A nanobody against an Actinomadura anti-anti-sigma factor

The nanobody covers a patch of the anti-anti-sigma factor from Actinomadura that includes a short strand, the neighboring helices and the C-terminal tail. This surface offers exposed backbone groups, aromatic and aliphatic side chains, and acidic residues at its margins. All structures and binding effects described here are computed, and none has been measured.

Target sequence: MTTGPVLEEQLGQAAELARAAVLVDLAAVEFLDAGGLRVLVRWHLALTRQGVPLVLCGATGRATRAMQITGLDQVLYVRPDIEQAMHWLDHG

Starting nanobody: QVQLQESGGGLVQAGGSLRLSCAASGSDVSLFKMTWYRQAPGKQREWVATMLPGGRTRYASSVEGRFTLSRDNAKNTVYLQMNSLKPEDTAVYYCNLERSFSDYWGQGTQVTVSS

The predicted pose of the binder on its target:
Amino acid sequence: MTTGPVLEEQLGQAAELARAAVLVDLAAVEFLDAGGLRVLVRWHLALTRQGVPLVLCGATGRATRAMQITGLDQVLYVRPDIEQAMHWLDHG
Amino acid sequence: QVQLQESGGGLVQAGGSLRLSCAASGSDVSLFKMTWYRQAPGKQREWVATMLPGGRTRYASSVEGRFTLSRDNAKNTVYLQMNSLKPEDTAVYYCNLERSFSDYWGQGTQVTVSS
């Protein structure tokens, strides 16, 4: 089962409502395949053009490793949990 | 390879202005969180101002209203305009480019505000 279509639907709904920032909680995502990673990067770039930061949180060890292997952790922002993601948005 | 170079520091009298520059290579500043920190001798490093991916800005309360971040994407450079400078703004100012698992720092530029 790929995660790309599910992520695409969730990000589309969030982007239509967001004006300040988009936070994506990956805690329930056990496996993040290449399709899901491409969706996340595409939305990062699109939201950045709109001035809306995208931050991910709660990634499992498998999802984190997948981002590191592909180098996408150097493009996407990942924080351990929602509280640290919120802090990241407000401070240095 | 990401490299950051700060410039624009110097000696200025209280009430004066300086503009710091942070020129980056090896990474697009518009896609990453860019932050200025400062450190005075004997003190802990202090957050000053942050530009989030996409250009939204945040400021420490001690500098809000006096300091302004801006960016020139063509030059891949972030600026910190510092107005109404006070002696307590004296510090080495560092530019930071943050990625999820790594940070990149410049060498720092000295700002000295005399009374």

Residues are numbered sequentially along each chain, without an antibody numbering scheme. Initially, the binder's CDR1 and CDR3 lie along target residues Asp73 to Val78, while CDR2 reaches Trp88 to Asp90. Each trial modifies the baseline, the best design so far, and is compared with it. Substitutions always refer to the binder.

Trial 1 combines F32S and L52K. Phe32 in CDR1 rests against the target's Gln74, Val75 and Tyr77, and Leu52 in CDR2 against its Trp88 and Leu89. With these substitutions, the binder is predicted to bind much less strongly. No reliable pose emerges, possibly because a charged lysine suits the hydrophobic site of Leu52 poorly.

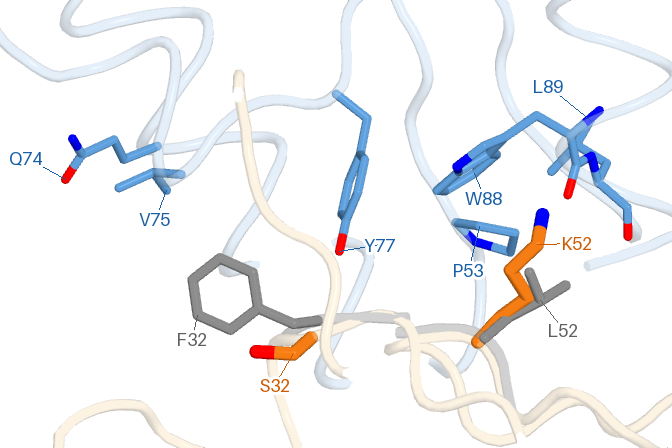
F32S and L52K overlaid on the earlier pose near target Tyr77, Trp88 and Leu89, with old side chains gray, new ones orange and target residues blue. Here and below, any dashes link polar atoms that lie close in one sampled model; some don't hold up in repeat predictions, and the text doesn't count them.

Trial 2 pairs F32Q, at the same aromatic contact, with R58K in CDR2, where arginine forms a salt bridge with target Asp90 and a hydrogen bond to the Leu89 backbone. The predicted effect is strongly favorable, and this design becomes the baseline. Gln32 hydrogen-bonds to the target's Gln74 backbone, while Lys58 keeps the salt bridge without the Leu89 bond. The new polar contact may help, although the two effects cannot be separated.

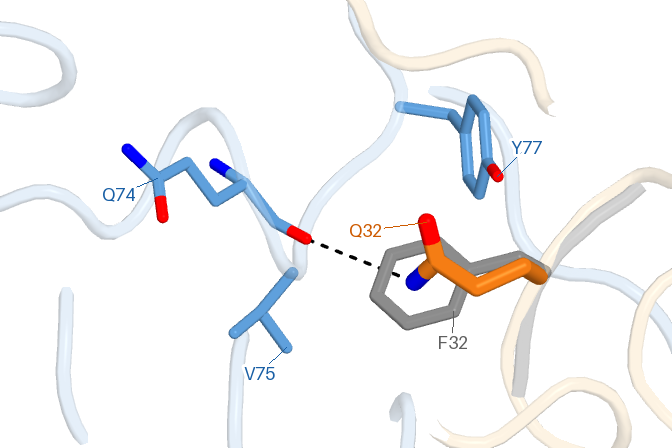
F32Q beside target Gln74, Val75 and Tyr77.

Trial 3 applies Q32Y and K58R to the residues that now engage the target's Gln74 backbone and Asp90. Here the pair sharply lowers predicted binding. Tyr32 keeps the backbone bond and adds packing on target Tyr77, and Arg58 regains the Leu89 bond. These added contacts do not explain the decline.

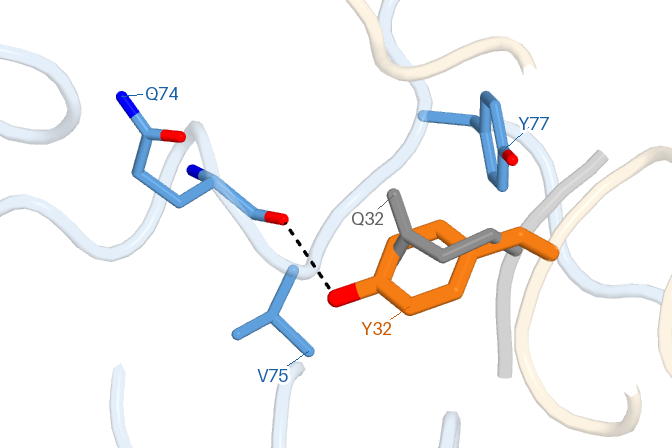
Q32Y beside target Gln74, Val75 and Tyr77.

Trial 4 makes R56N in CDR2, where arginine lies against target Ala20 and hydrogen-bonds to the backbone of Arg19 and Ala20. Predicted affinity holds about steady, and the baseline is retained. Asn56 only grazes Ala20, suggesting that the arginine's contacts contribute little.

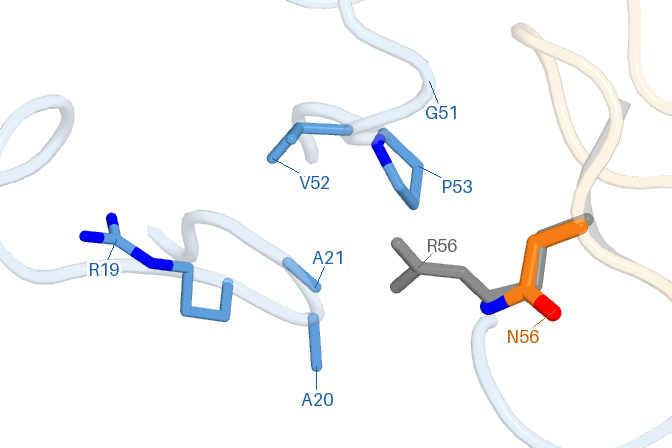
R56N near target Arg19, Ala20 and Gly51.

Trial 5 combines K33F, P53F, R56N and R99G. Lys33 in CDR1 packs against target Tyr77, Trp88 and Gly92 and hydrogen-bonds to the backbone of Tyr77, Trp88 and His91. The binder's Pro53 also contacts Tyr77 and Trp88, Arg56 meets Ala20, and Arg99 in CDR3 engages Gln74. So modified, the binder is expected to bind far more weakly, and it has no dependable pose. Since R56N alone is tolerated, the other substitutions are the likelier causes.

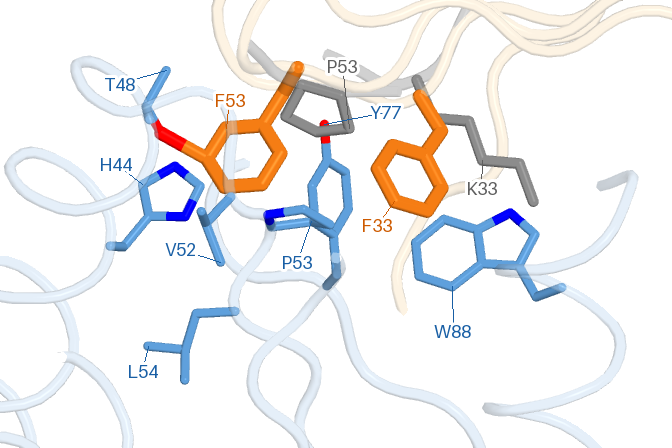
K33F and P53F near target His44, Tyr77 and Trp88.

Trial 6 introduces Q32N and G54N. Gln32 bonds to the target's Gln74 backbone, and Gly54 in CDR2 brushes its Thr48 and Gly51. The computed effect is strongly unfavorable, with no settled pose. The shorter amide at position 32 may fall short of its partner, or position 54 may not accommodate a side chain.

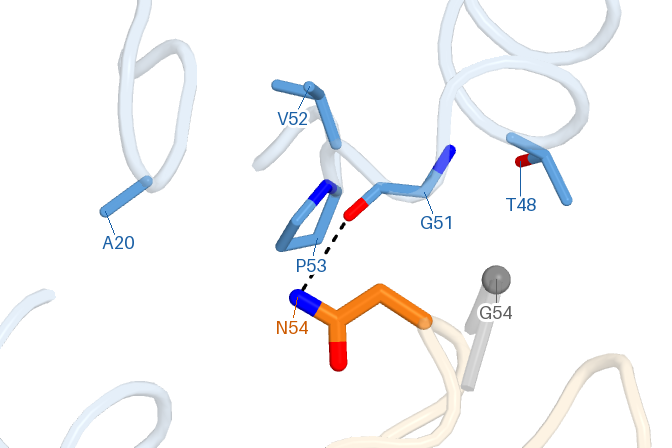
G54N near target Thr48, Gly51 and Pro53.

Trial 7 joins L52Y with R56N. Leu52 sits among target Pro53, Trp88 and Leu89, and Arg56 lies on Ala20. Here predicted binding drops steeply. Tyr52 keeps the packing and adds hydrogen bonds to the backbone of target Leu89 to His91, but binder Leu31 loses Thr48, and framework Tyr37 and Trp47 lose Gly92. Because R56N alone is neutral, the bulkier tyrosine probably unsettles the surrounding fit.

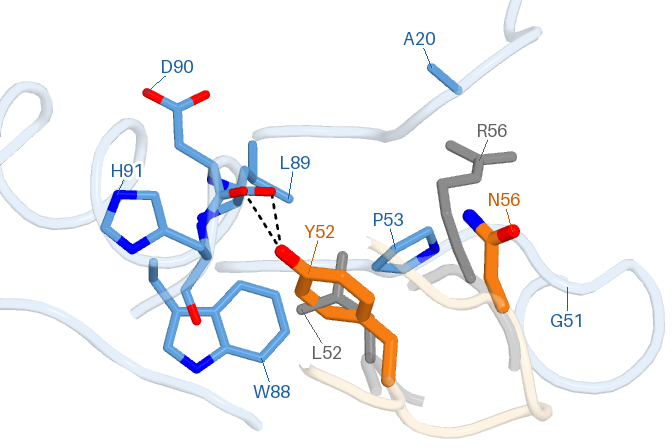
L52Y and R56N near target Ala20, Pro53, Trp88 and Leu89.

Trial 8 changes the same two contacts with L52K and R56G. Predicted affinity falls greatly, and the complex cannot be placed reliably. Lys52 is shared with trial 1, which again suggests that a charge is unwelcome there, although neither trial isolates it.

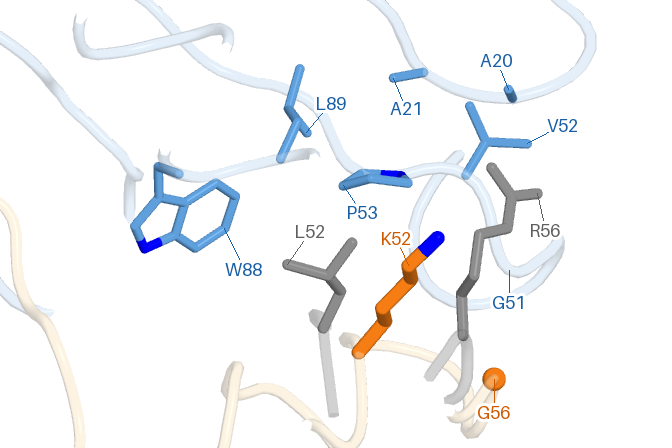
L52K and R56G near target Ala20, Trp88 and Leu89.

Trial 9 makes G54L alone, replacing the glycine that skims target Thr48 and Gly51. With leucine there, the binder is predicted to bind much less strongly. Leu54 reaches target Ala20, Pro53, Leu89 and Asp90, but the pose shifts, separating binder Lys33 from Tyr77 and Leu31 from Leu45. The added bulk appears to gain local packing at the expense of central contacts.

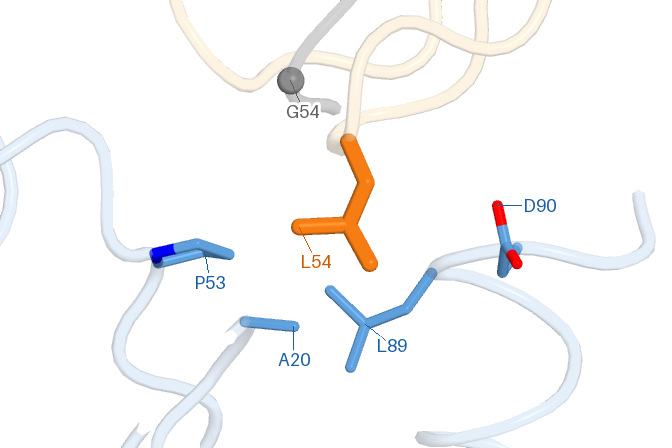
G54L beside target Ala20, Pro53, Leu89 and Asp90, with the old binder overlaid on the new pose.

Trial 10 pairs K33V with R56I, replacing the lysine that spans target Tyr77, Trp88 and His91 and the arginine on Ala20. The predicted effect is highly unfavorable, and no credible pose is found. Valine lacks both the reach and the amino group of lysine, a plausible cause given the tolerance seen at position 56.

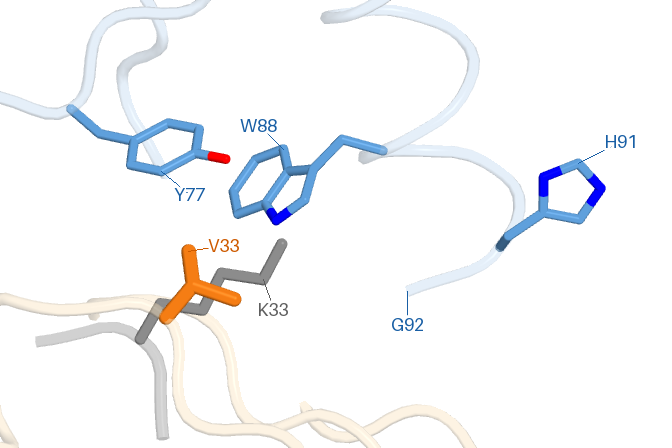
K33V near target Tyr77, Trp88, His91 and Gly92.

Trial 11 makes F101I in CDR3, where phenylalanine lies against target Thr64, Gln68 and Asp73. Here the substitution greatly lowers predicted binding and leaves the pose uncertain. Isoleucine is also hydrophobic, so the size and flat face of the ring probably matter.

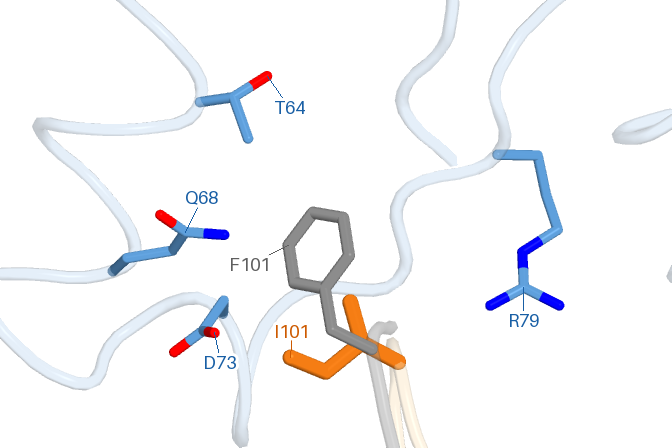
F101I near target Thr64, Gln68 and Asp73.

Trial 12 makes T35N at the end of CDR1, where threonine has only marginal contact with the target's terminal Gly92. Predicted affinity rises, and the variant becomes the baseline. Asn35 touches Gly92 just as lightly, so direct contacts do not account for the gain.

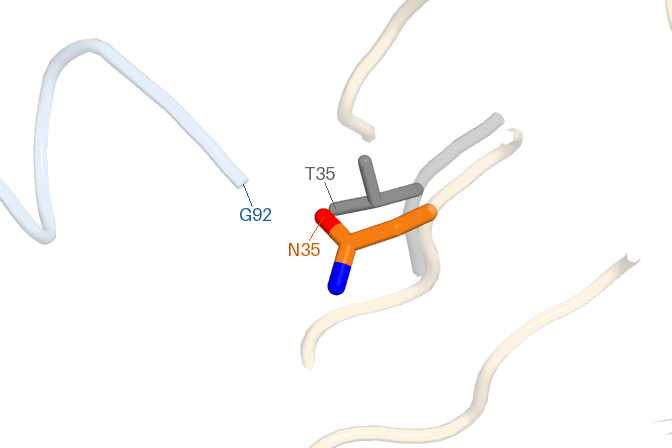
T35N near target Gly92.

Trial 13 combines K58R, at the salt bridge to target Asp90, with E98D in CDR3, whose backbone hydrogen-bonds to target Tyr77. Edited this way, the binder is expected to bind less strongly. Both interactions persist and Arg58 adds the Leu89 bond, but binder Thr50 loses a hydrogen bond to Gly92 and Phe101 loses contact with Val78. These indirect losses may contribute, and either substitution could be responsible.

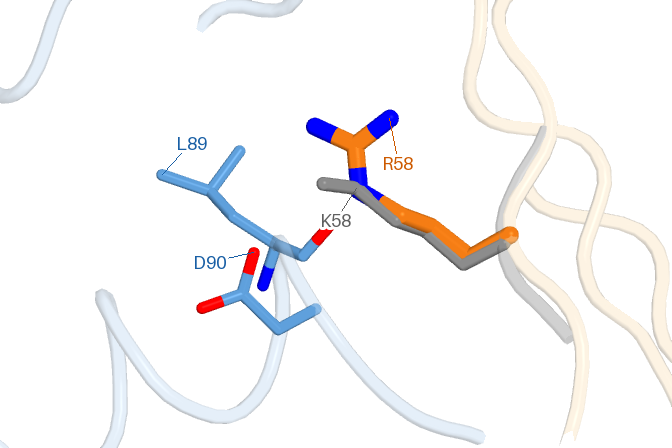
K58R beside target Leu89 and Asp90.

Trial 14 introduces R56N and R99Q. Arg56 now contacts target Ala20 and Pro53, while Arg99 packs against Gln74 and bonds to its backbone. The pair has essentially no predicted effect, and the baseline stands. Asn56 makes only glancing contacts, and Gln99 preserves both interactions with Gln74, so neither positive charge seems necessary.

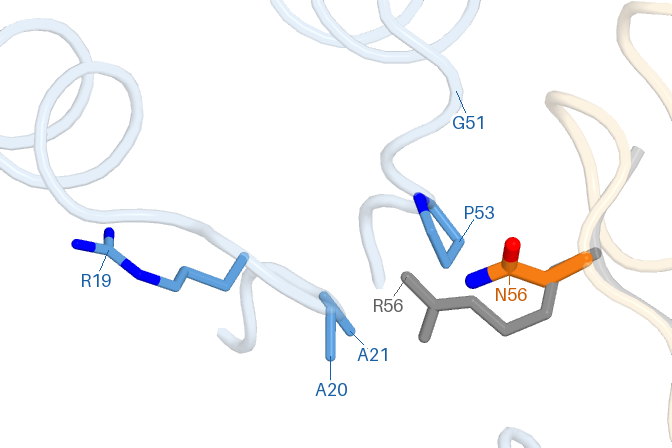
R56N near target Ala20, Gly51 and Pro53.

Trial 15 applies Q32Y and K33L to the CDR1 residues that engage the target's Gln74 backbone and its Tyr77, Trp88 and His91. Here predicted binding falls sharply, with no trustworthy pose. Leucine cannot supply lysine's side-chain hydrogen bonds, though Tyr32 also accompanies the decline in trial 3 and may share responsibility.

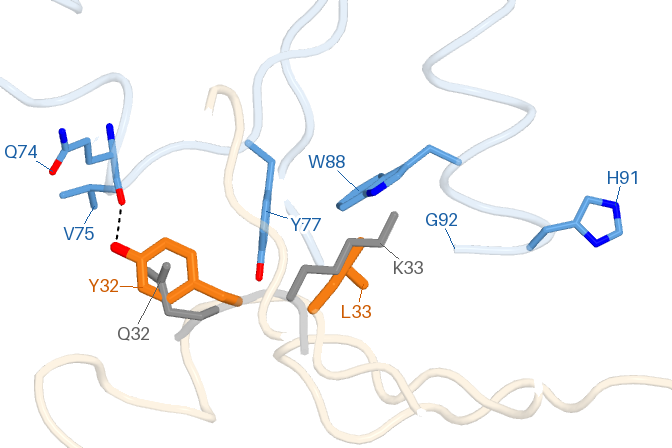
Q32Y and K33L near target Gln74, Tyr77, Trp88 and His91.

Trial 16 combines L31I, R99Q, S100T and S102T. Leu31 packs against target Leu45 and Thr48 and makes a backbone hydrogen bond to His44. In CDR3, Arg99 engages Gln74, Ser100 bonds to the backbone of Leu76 and Val78, and Ser102 has no lasting contact. Predicted affinity rises, and all four substitutions enter the baseline. These contacts persist, and Thr100 adds packing on target Val78 as binder Phe101 loses it. The extra methyl group may help, but no single substitution can be credited.

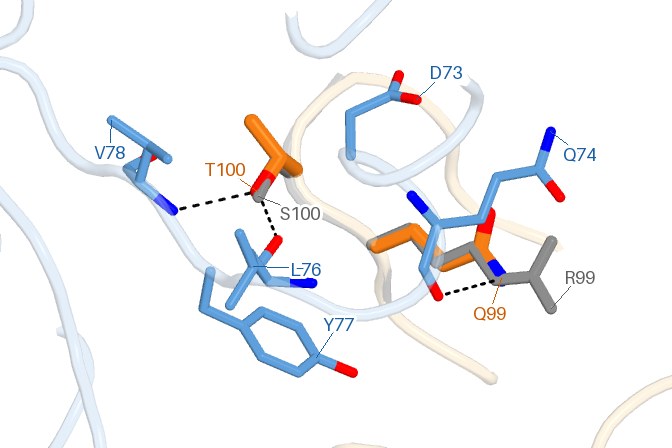
R99Q and S100T beside target Gln74, Leu76 and Val78.

Trial 17 makes R56P, replacing the arginine that bonds to the target's Ala20 backbone and lies on Ala20 and Pro53. With proline, the binder is predicted to bind about as strongly, and the baseline is kept. Pro56 rests on target Gly51 and Pro53 without the hydrogen bond, further evidence that this position is permissive.

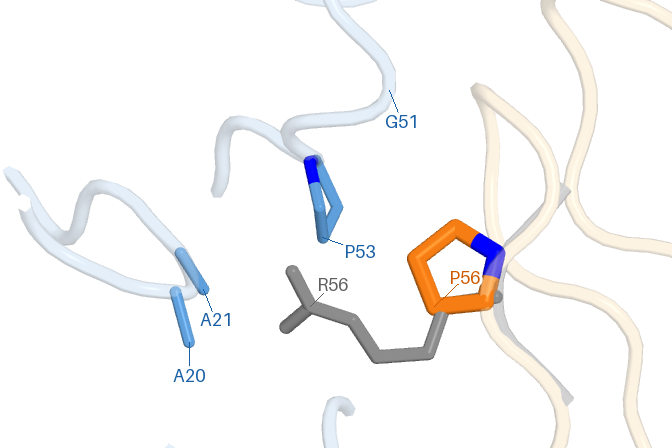
R56P near target Ala20, Gly51 and Pro53.

Trial 18 combines I31L, Q32F, R56Q and K58R. Ile31 contacts target His44, Leu45 and Thr48, Gln32 hydrogen-bonds to Gln74 and Tyr77, Arg56 meets Ala20 and Pro53, and Lys58 pairs with Asp90. The computed effect is strongly unfavorable. Gln56 bonds to the backbone of Ala20 and Gly51, and Arg58 to that of Leu89, but the Asp90 salt bridge and the hydrogen bonds from positions 31 and 32 disappear. Those polar losses plausibly outweigh the gains.

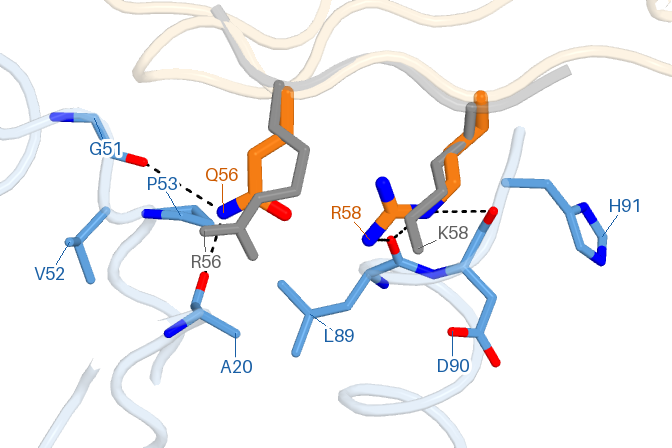
R56Q and K58R near target Ala20, Gly51, Leu89 and Asp90.

Trial 19 makes S30K in CDR1, where serine only skirts target Thr48. Here the substitution greatly lowers predicted binding, and no reliable pose remains. The slight original contact does not explain so large an effect.

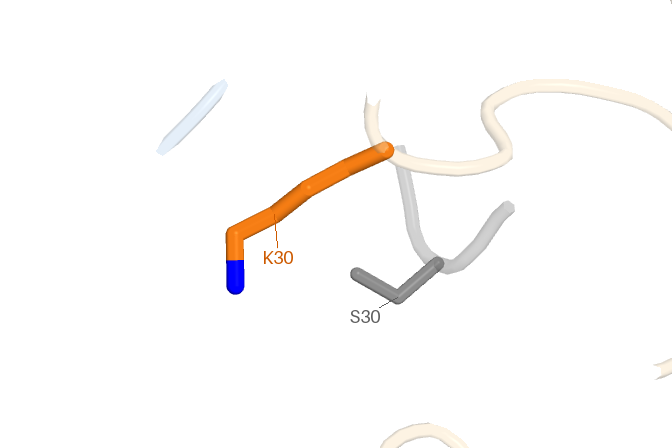
S30K overlaid on the earlier pose, with no target residue close enough to be drawn.

The best design overall is that of trial 16, which carries L31I, F32Q, T35N, R58K, R99Q, S100T and S102T. It has a confidently modelled interface and is predicted to bind far more strongly than the starting nanobody.

Final nanobody: QVQLQESGGGLVQAGGSLRLSCAASGSDVSIQKMNWYRQAPGKQREWVATMLPGGRTKYASSVEGRFTLSRDNAKNTVYLQMNSLKPEDTAVYYCNLEQTFTDYWGQGTQVTVSS

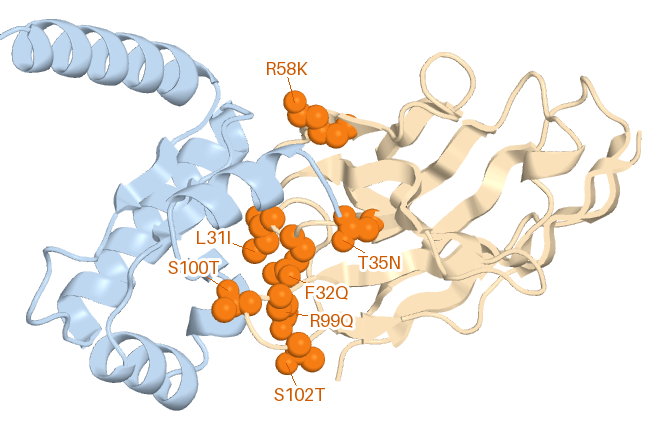
The final complex, with the target pale blue, the binder pale orange and side chains that differ from the start shown as orange spheres.

The predictions favor a binder that hydrogen-bonds to the target's exposed backbone from Gln74 to Val78, here through Gln32, Gln99, Thr100 and the main chain of Lys33 and Glu98. They favor lysine at position 33, lying across target Tyr77 and Trp88 and reaching the C-terminal backbone. Nonpolar support comes from binder Ile31 on target Leu45 and Thr48, Leu52 on Trp88 and Leu89, Pro53 on Tyr77 and Trp88, and an aromatic Phe101 on Thr64, Gln68 and Asp73. Lysine at position 58, facing target Asp90, appears preferable to arginine, although that exchange is never tested alone. Asn35 is favored for unclear reasons, and position 56 accepts arginine, asparagine or proline.

The predictions disfavor bulk at position 54, lysine at 30 and isoleucine at 101. From combined substitutions, they also argue against charge or a large ring at 52, hydrophobic replacements at 33 and aromatic residues at 32. Additional contacts are not expected to help when they displace the existing fit along the target's strand and tail.